Our target is 7,8-dihydroneopterin aldolase.

Target sequence: MNFNLATIKIKNLRLRTYIGINEDEIKNKQDVVVNVKIDYDAEKATNTDDMSDALNYKTITKAIIKLVEDNRFSLLEKLTADVLSIAAEHSSVRYAEVEVDKPHALRFSDSVSLTLSCNKTG

Starting nanobody, numbered sequentially along the chain: QVKLEESGGGSVQTGGSLRLTCAASGRTSRIRYMGWFRQAPGKEREFVSGISWYLGTTGYADSVKGRFTISRDNAKNTVDLQMNSLKPEDTAIYYCAALTTFGRSLSDDPYDYWGQGTQVTVSS

Structure prediction before any mutation:
């Protein structure tokens, strides 16, 4: 049996970082919420049951946390693209999508968010 | 705006070991992969080993598997290449390189930023 692709989602990863260009944003950390979707080829892992053959979502999550919390960002585009680059890195990944929310950015709304995605058919 | 500085090159006899270190500075948050490439006289530059900056996944050229080990220290912004069981064929200028372009693979050539290179000479 061959599966089309497997999907892993990292849901509502809540982090704090510097994001923005305003003086308050430069001086103070903000909450951000990260959502990641990864479609990947799981054929080998489903056949071998070997952790070394599986996409390691714990390692991906730890890398995302370190990137976001240890750096400073001006644009949501940059923050989201950097997270996407980590999410899409492993050779088994065929599609990745990252959404980053700023929950406190707008009065009267839950958040403003930016989503970026990529295909890795190459 | 990534700067790379290699160290640790030198001369060693066959069977010996050397450890190369690459220090990265500047906008290191942009780095996706760090890698080592080498170029022997009269030959094309070739990929030796690479490591994912954030994930730590490693890759090796077939000619060095089992003999070379790449590692990273993100707190120090360094990548090391431990080279064991060296052979005369490993004689080359070794270049540290950083890849920041999205959508590329660990073994792709060229990377975006390059060090000046360090000579490794393995005598018979």
């Amino acid at each position: 049996m061959n599966f089309n692709l497997a999907t892993i989602k990292i849901k509502n990863l809540r982090l704090r970082t510097y994001i923005g260009i305003n003086e308050d944003e430069i001086k103070n950390k903000q909450d951000v919420v990260v959502n990641v979707k990864i479609d990947y080829d799981a054929e080998k892992a489903t056949n071998t049951d070997d952790m070394s053959d599986a996409l390691n979502y714990k390692t991906i999550t730890k890398a995302i946390i370190k990137l976001v919390e240890d750096n400073r960002f001006s644009l949501l585009e940059k923050l989201t693209a950097d997270v996407l680059s980590i999410a899409a890195e492993h050779s088994s990944v065929r599609y990745a999508e990252v959404e980053v929310d700023k929950p406190h950015a707008l009065r009267f709304s839950d958040s403003v968010s930016l989503t970026l995605s990529c295909n890795k058919t190459g | 705006q990534v700067k790379l500085e290699e160290s640790g090159g030198g001369s060693v006899q066959t069977g010996g070991s050397l450890r190369l270190t690459c220090a990265a500075s500047g906008r290191t948050s942009r780095i996706r992969y760090m890698g080592w490439f080498r170029q022997a006289p009269g030959k094309e530059r070739e990929f030796v080993s690479g490591i994912s900056w954030y994930l730590g996944t490693t890759g090796y050229a077939d000619s060095v598997k089992g003999r070379f080990t790449i590692s990273r220290d993100n707190a120090k912004n360094t990548v090391d290449l431990q080279m064991n069981s060296l052979k005369p064929e490993d004689t080359a200028i070794y270049y540290c390189a950083a890849l920041t372009t999205f959508g590329r693979s660990l073994s792709d050539d060229p990377y975006d930023y390059w060090g000046q290179g360090t000579q490794v000479t393995v005598s018979s």

Nothing here was measured: every structure and every effect on binding is a prediction.

## Mutant 1

We began with lysine in place of the binder's Arg30, in CDR1, and isoleucine in place of Leu55, in CDR2. What this did to predicted binding was improve it, so the pair became our baseline.

Arg30 had formed a salt bridge with target Asp82, but near the like-charged Lys78; lysine only grazed target Asn71 and Arg72. Isoleucine kept leucine's packing against target Thr59, Ile60, Ala63, Ile86 and Glu89. The binder's Ser29 gained a hydrogen bond to the backbone of target Asp70, and its Thr57 engaged target Glu89 as its Tyr33 let go. Relief of repulsion may have helped, though neither replacement was isolated.

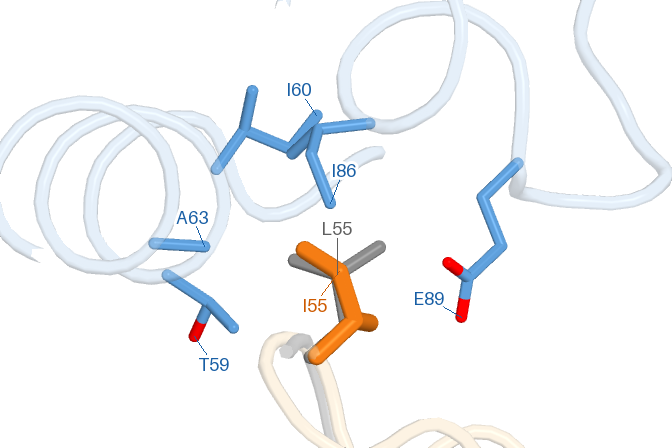
Isoleucine (new, orange) in place of Leu55 (old, gray), with target Thr59, Ile60, Ala63, Ile86 and Glu89 (blue). In every panel, a dashed line is a polar contact in that particular model; the text goes by what most predictions agree on, which may be fewer bonds.

## Mutant 2

Next came lysine in place of Arg32 and valine in place of Gly56. Think of these as a large downgrade to predicted binding, with no reliable bound structure.

In the baseline, Arg32 had only brushed target Ser85, and Gly56 target Glu89, so contacts explained little. Valine may have strained a loop shape that glycine allowed.

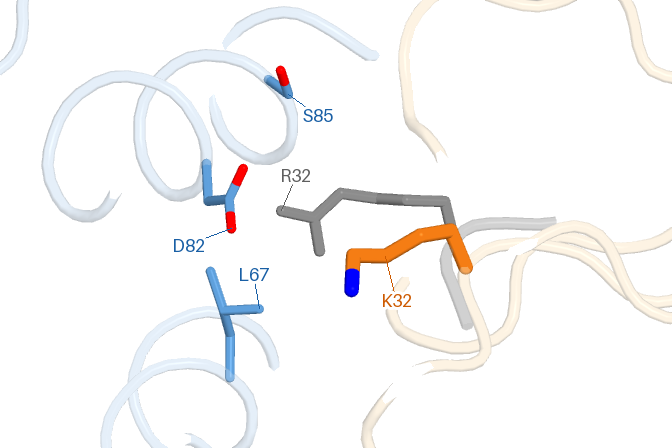
Lysine in place of Arg32, with target Leu67, Asp82 and Ser85.

## Mutant 3

Leucine in place of Ile55, with phenylalanine in place of Leu106 in CDR3, left the nanobody a stronger predicted binder. Both were carried forward.

Leucine kept most of isoleucine's packing but lost target Ile86, as did the binder's Tyr54, and Ser29 lost a hydrogen bond to target Asn71. Neither residue at 106 touched the target consistently. The contacts did not explain the gain.

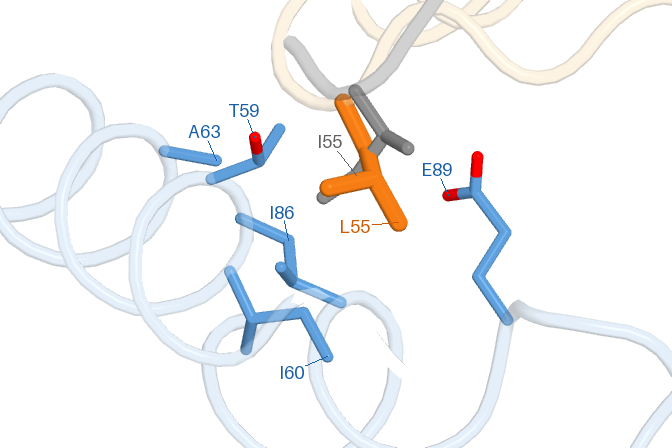
Leucine in place of Ile55, with target Thr59, Ile60, Ala63, Ile86 and Glu89.

## Mutant 4

Against the baseline, glycine in place of Tyr54 and tyrosine in place of Phe102 were predicted to give a far poorer binder, with no convincing placement on the target.

Tyr54 had lain against target Ala63, Lys66 and Leu67 and hydrogen-bonded to Asn71, while Phe102 had covered target Asp82, Ser85 and Ile86. Removing a whole ring seemed a likelier cause than adding a hydroxyl.

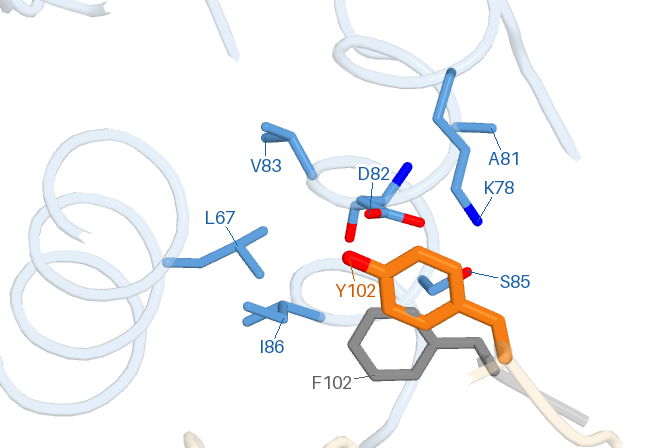
Tyrosine in place of Phe102, laid onto the earlier pose, with target Asp82, Ser85 and Ile86.

## Mutant 5

Now take serine in place of Lys30 and leucine in place of Arg32. What they did to predicted binding was reduce it sharply, leaving the pose uncertain.

Lys30 had scarcely reached target Asn71, but Arg32 by now rested on target Leu67 and formed a salt bridge with Asp82. Leucine cannot pair with that charge, which plausibly contributed.

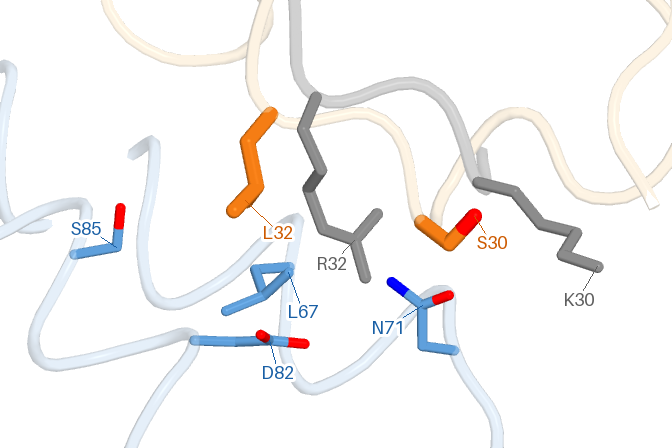
Leucine in place of Arg32 and serine in place of Lys30, with target Leu67, Asn71, Asp82 and Ser85.

## Mutant 6

Think of isoleucine in place of Leu55, this time alone, as roughly neutral for predicted binding. The baseline kept leucine.

Isoleucine covered the same patch and added target Ile86, which the binder's Tyr54 also regained. Apparently either isomer suited this largely nonpolar surface. That pointed to Phe106 as the source of mutant 3's gain, perhaps through the shape of CDR3.

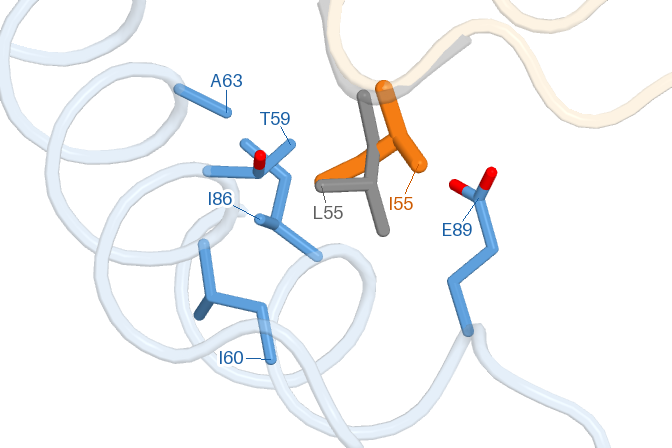
Isoleucine in place of Leu55, with target Thr59, Ile60, Ala63, Ile86 and Glu89.

## Mutant 7

Tyrosine in place of Phe102, by itself, left the nanobody a stronger predicted binder and joined the baseline.

The ring stayed on target Asp82 and Ser85 but lost Ile86. A hydroxyl may suit those polar neighbours, although no new hydrogen bond appeared. This also implicated the glycine in mutant 4.

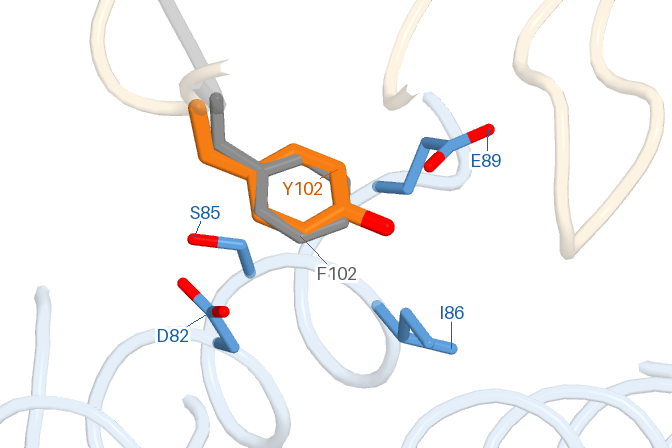
Tyrosine in place of Phe102, with target Asp82, Ser85, Ile86 and Glu89.

## Mutant 8

With arginine in place of Thr57 and asparagine in place of Tyr102, the prediction was a far poorer binder than the baseline.

Arginine traded threonine's hydrogen bond to target Glu89 for a salt bridge. Asparagine hydrogen-bonded to target Asp82 and still touched Ser85, and the binder's Ser29 regained its bond to target Asn71. But Arg32 now sat near the positive target Lys78. That repulsion and the missing ring may have outweighed the new polar contacts.

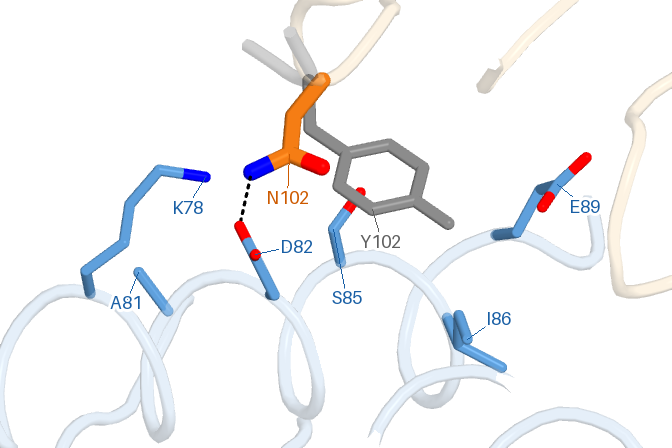
Asparagine in place of Tyr102, with target Lys78, Asp82 and Ser85.

## Mutant 9

Then came arginine in place of Lys30 and isoleucine in place of Leu55. Their effect on predicted binding was to reduce it greatly.

Arginine merely skimmed target Asn71, as lysine had, and Arg72; isoleucine again added target Ile86. Since isoleucine had been neutral earlier, suspicion fell on arginine, though the contacts could not account for so large a drop.

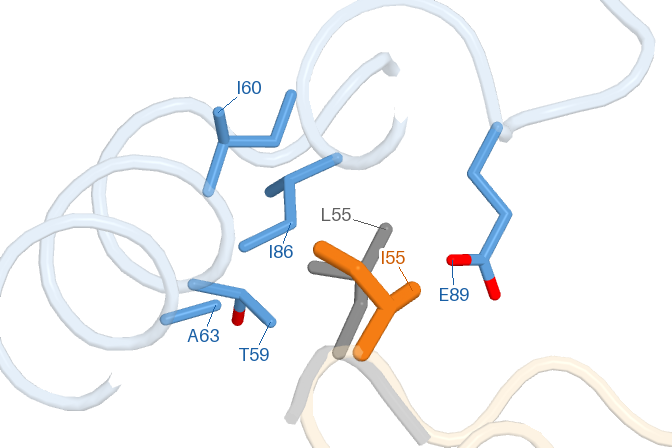
Isoleucine in place of Leu55, with target Thr59, Ile60, Ala63, Ile86 and Glu89.

## Mutant 10

Think of arginine in place of Thr57, with glycine in place of Pro110, as a large downgrade to predicted binding.

Arginine again swapped the hydrogen bond to target Glu89 for a salt bridge, and leaned on His90. Position 110 made no lasting contact either way, though glycine may have loosened CDR3. The binder's Tyr33 and Leu55 gained packing, but Ser29 lost its hold on target Asp70 and Asn71, and Arg32 approached target Lys78. The binder had perhaps shifted unfavorably.

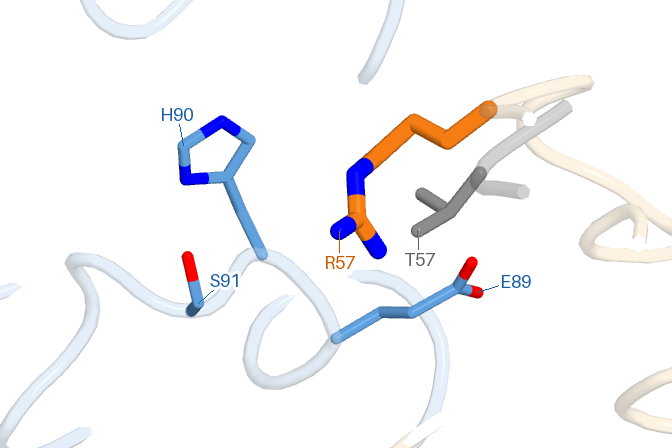
Arginine in place of Thr57, with target Glu89, His90 and Ser91.

## Mutant 11

Arginine in place of both Ser52 and Tyr54 left the nanobody a much weaker predicted binder, without a dependable pose.

Ser52 had hydrogen-bonded to target Glu89. Arginine offered a complementary charge, but may have been too long there, while at 54 it was probably a poor substitute for a ring against target Ala63 and Leu67.

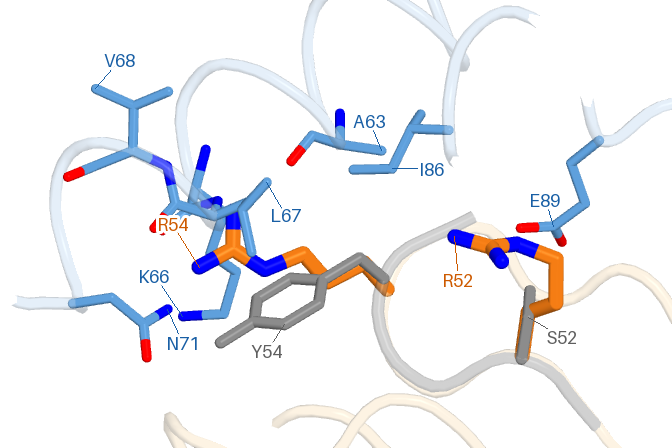
Arginine in place of Tyr54 and Ser52, laid onto the earlier pose, with target Ala63, Lys66, Leu67, Asn71 and Glu89.

## Mutant 12

Against the baseline, arginine in place of Ser52 with glutamine in place of Tyr54 was predicted to bind far more poorly. Again the pose was unresolved.

An uncharged residue at 54 brought no rescue, so repulsion from target Lys66 was unlikely to explain mutant 11 alone. Both mutants had given up the serine and the ring.

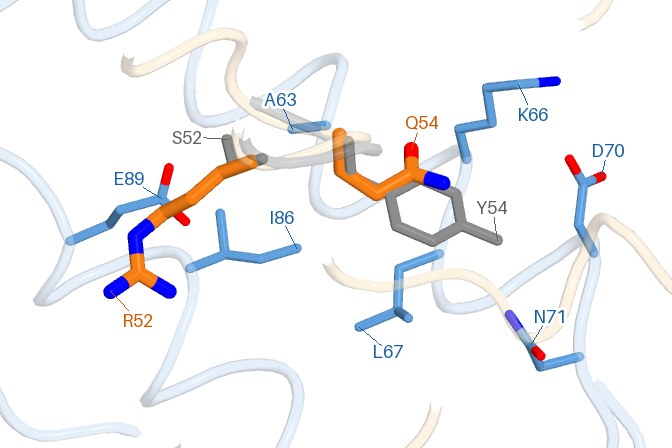
Glutamine in place of Tyr54 and arginine in place of Ser52, laid onto the earlier pose, with target Lys66, Leu67, Asn71 and Glu89.

## Mutant 13

What leucine in place of both Ser29 and Thr57 did to predicted binding was cut it severely; no trustworthy complex emerged.

Ser29 had nestled against target Asp70, hydrogen-bonding to its backbone, and Thr57 had bonded to target Glu89. Leucine is bulkier and has no hydroxyl, so either replacement could have been responsible.

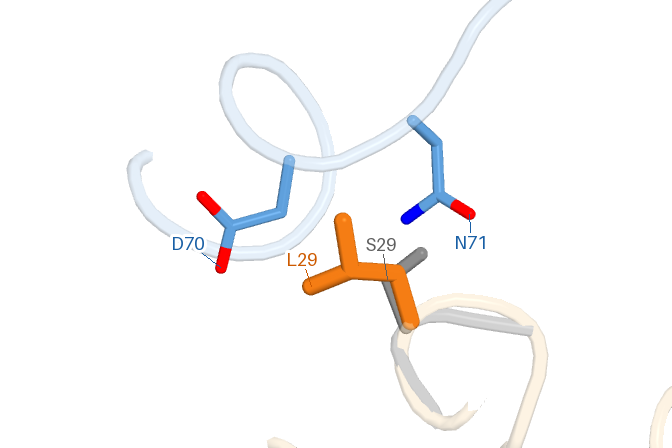
Leucine in place of Ser29, laid onto the earlier pose, with target Asp70 and Asn71.

## Mutant 14

Think of asparagine in place of Ser52 as a downgrade to predicted binding.

Serine's hydrogen bond to target Glu89 gave way to a glancing contact, and new packing between the binder's Tyr102 and target Ile86 did not compensate. Asparagine can donate hydrogen bonds, so size or geometry was the likely problem.

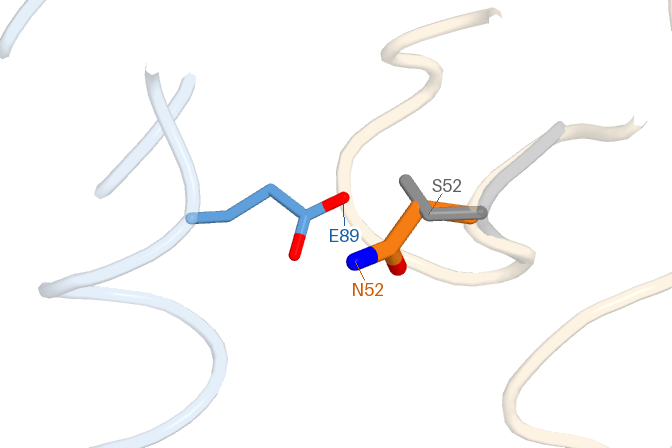
Asparagine in place of Ser52, with target Glu89.

## Mutant 15

Arginine in place of Tyr54 and valine in place of Leu55 left the nanobody a much weaker predicted binder, with no settled position on the target.

Ser52 was intact this time, strengthening the case that Tyr54's ring mattered. Still, the shorter valine may also have underfilled the patch around target Thr59, Ile60 and Ala63.

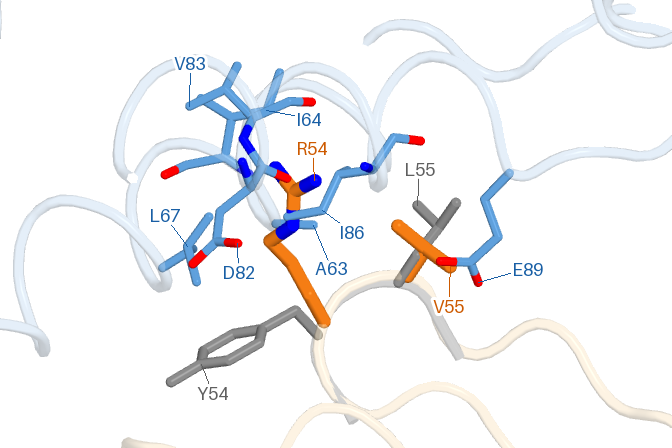
Arginine in place of Tyr54 and valine in place of Leu55, laid onto the earlier pose, with target Ala63, Leu67, Ile86 and Glu89.

## Mutant 16

Against the baseline, leucine in place of Tyr102 was predicted to give a poorer binder.

Leucine touched target Ala81 instead of Asp82 and Ser85. The binder's Ser29 gained a hydrogen bond to target Asn71, but Tyr54 slipped off target Ala63 and Arg32 neared target Lys78. Hydrophobicity alone apparently could not replace the ring.

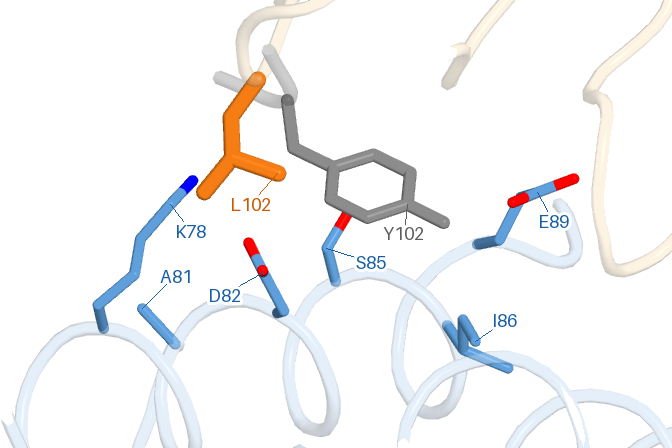
Leucine in place of Tyr102, with target Lys78, Ala81, Asp82 and Ser85.

## What the target wants

The best design was mutant 7, with lysine in place of Arg30, tyrosine in place of Phe102 and phenylalanine in place of Leu106. It had a confidently modelled interface and far better predicted binding than the start.

Its sequence: QVKLEESGGGSVQTGGSLRLTCAASGRTSKIRYMGWFRQAPGKEREFVSGISWYLGTTGYADSVKGRFTISRDNAKNTVDLQMNSLKPEDTAIYYCAALTTYGRSFSDDPYDYWGQGTQVTVSS

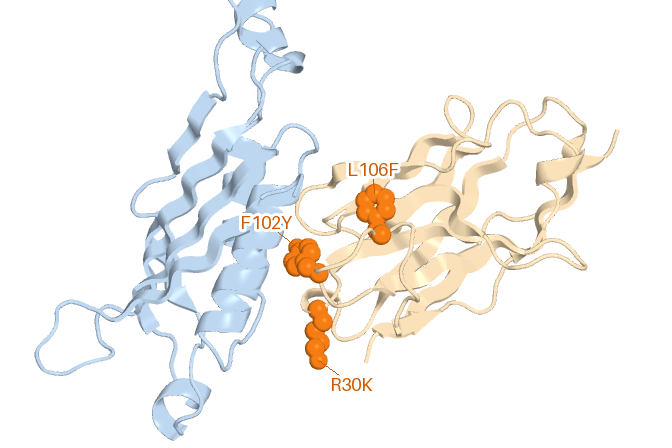
The final complex, with the target pale blue, the binder pale orange and side chains that differ from the start as orange spheres.

So what did the predictions favor on this mostly helical surface? In CDR2, they favored small hydroxyl side chains, Ser52 and Thr57, bonding to target Glu89; Tyr54 against target Ala63, Lys66 and Leu67; and leucine or isoleucine at 55, over target Thr59, Ile60 and Ala63. In CDR1, they favored Ser29 beside target Asp70 and Asn71, Arg32 paired with target Asp82, and probably lysine over arginine at 30. In CDR3, they favored an aromatic at 102, preferably tyrosine, over target Asp82 and Ser85, and apparently phenylalanine at 106.

They argued against losing the rings at 54 or 102, enlarging 52 or 57 even to offer a salt bridge, and bringing positive charge near target Lys78. Much of that evidence came from paired replacements, so the preferences at 52, 55 and 102, tested singly, were the firmest.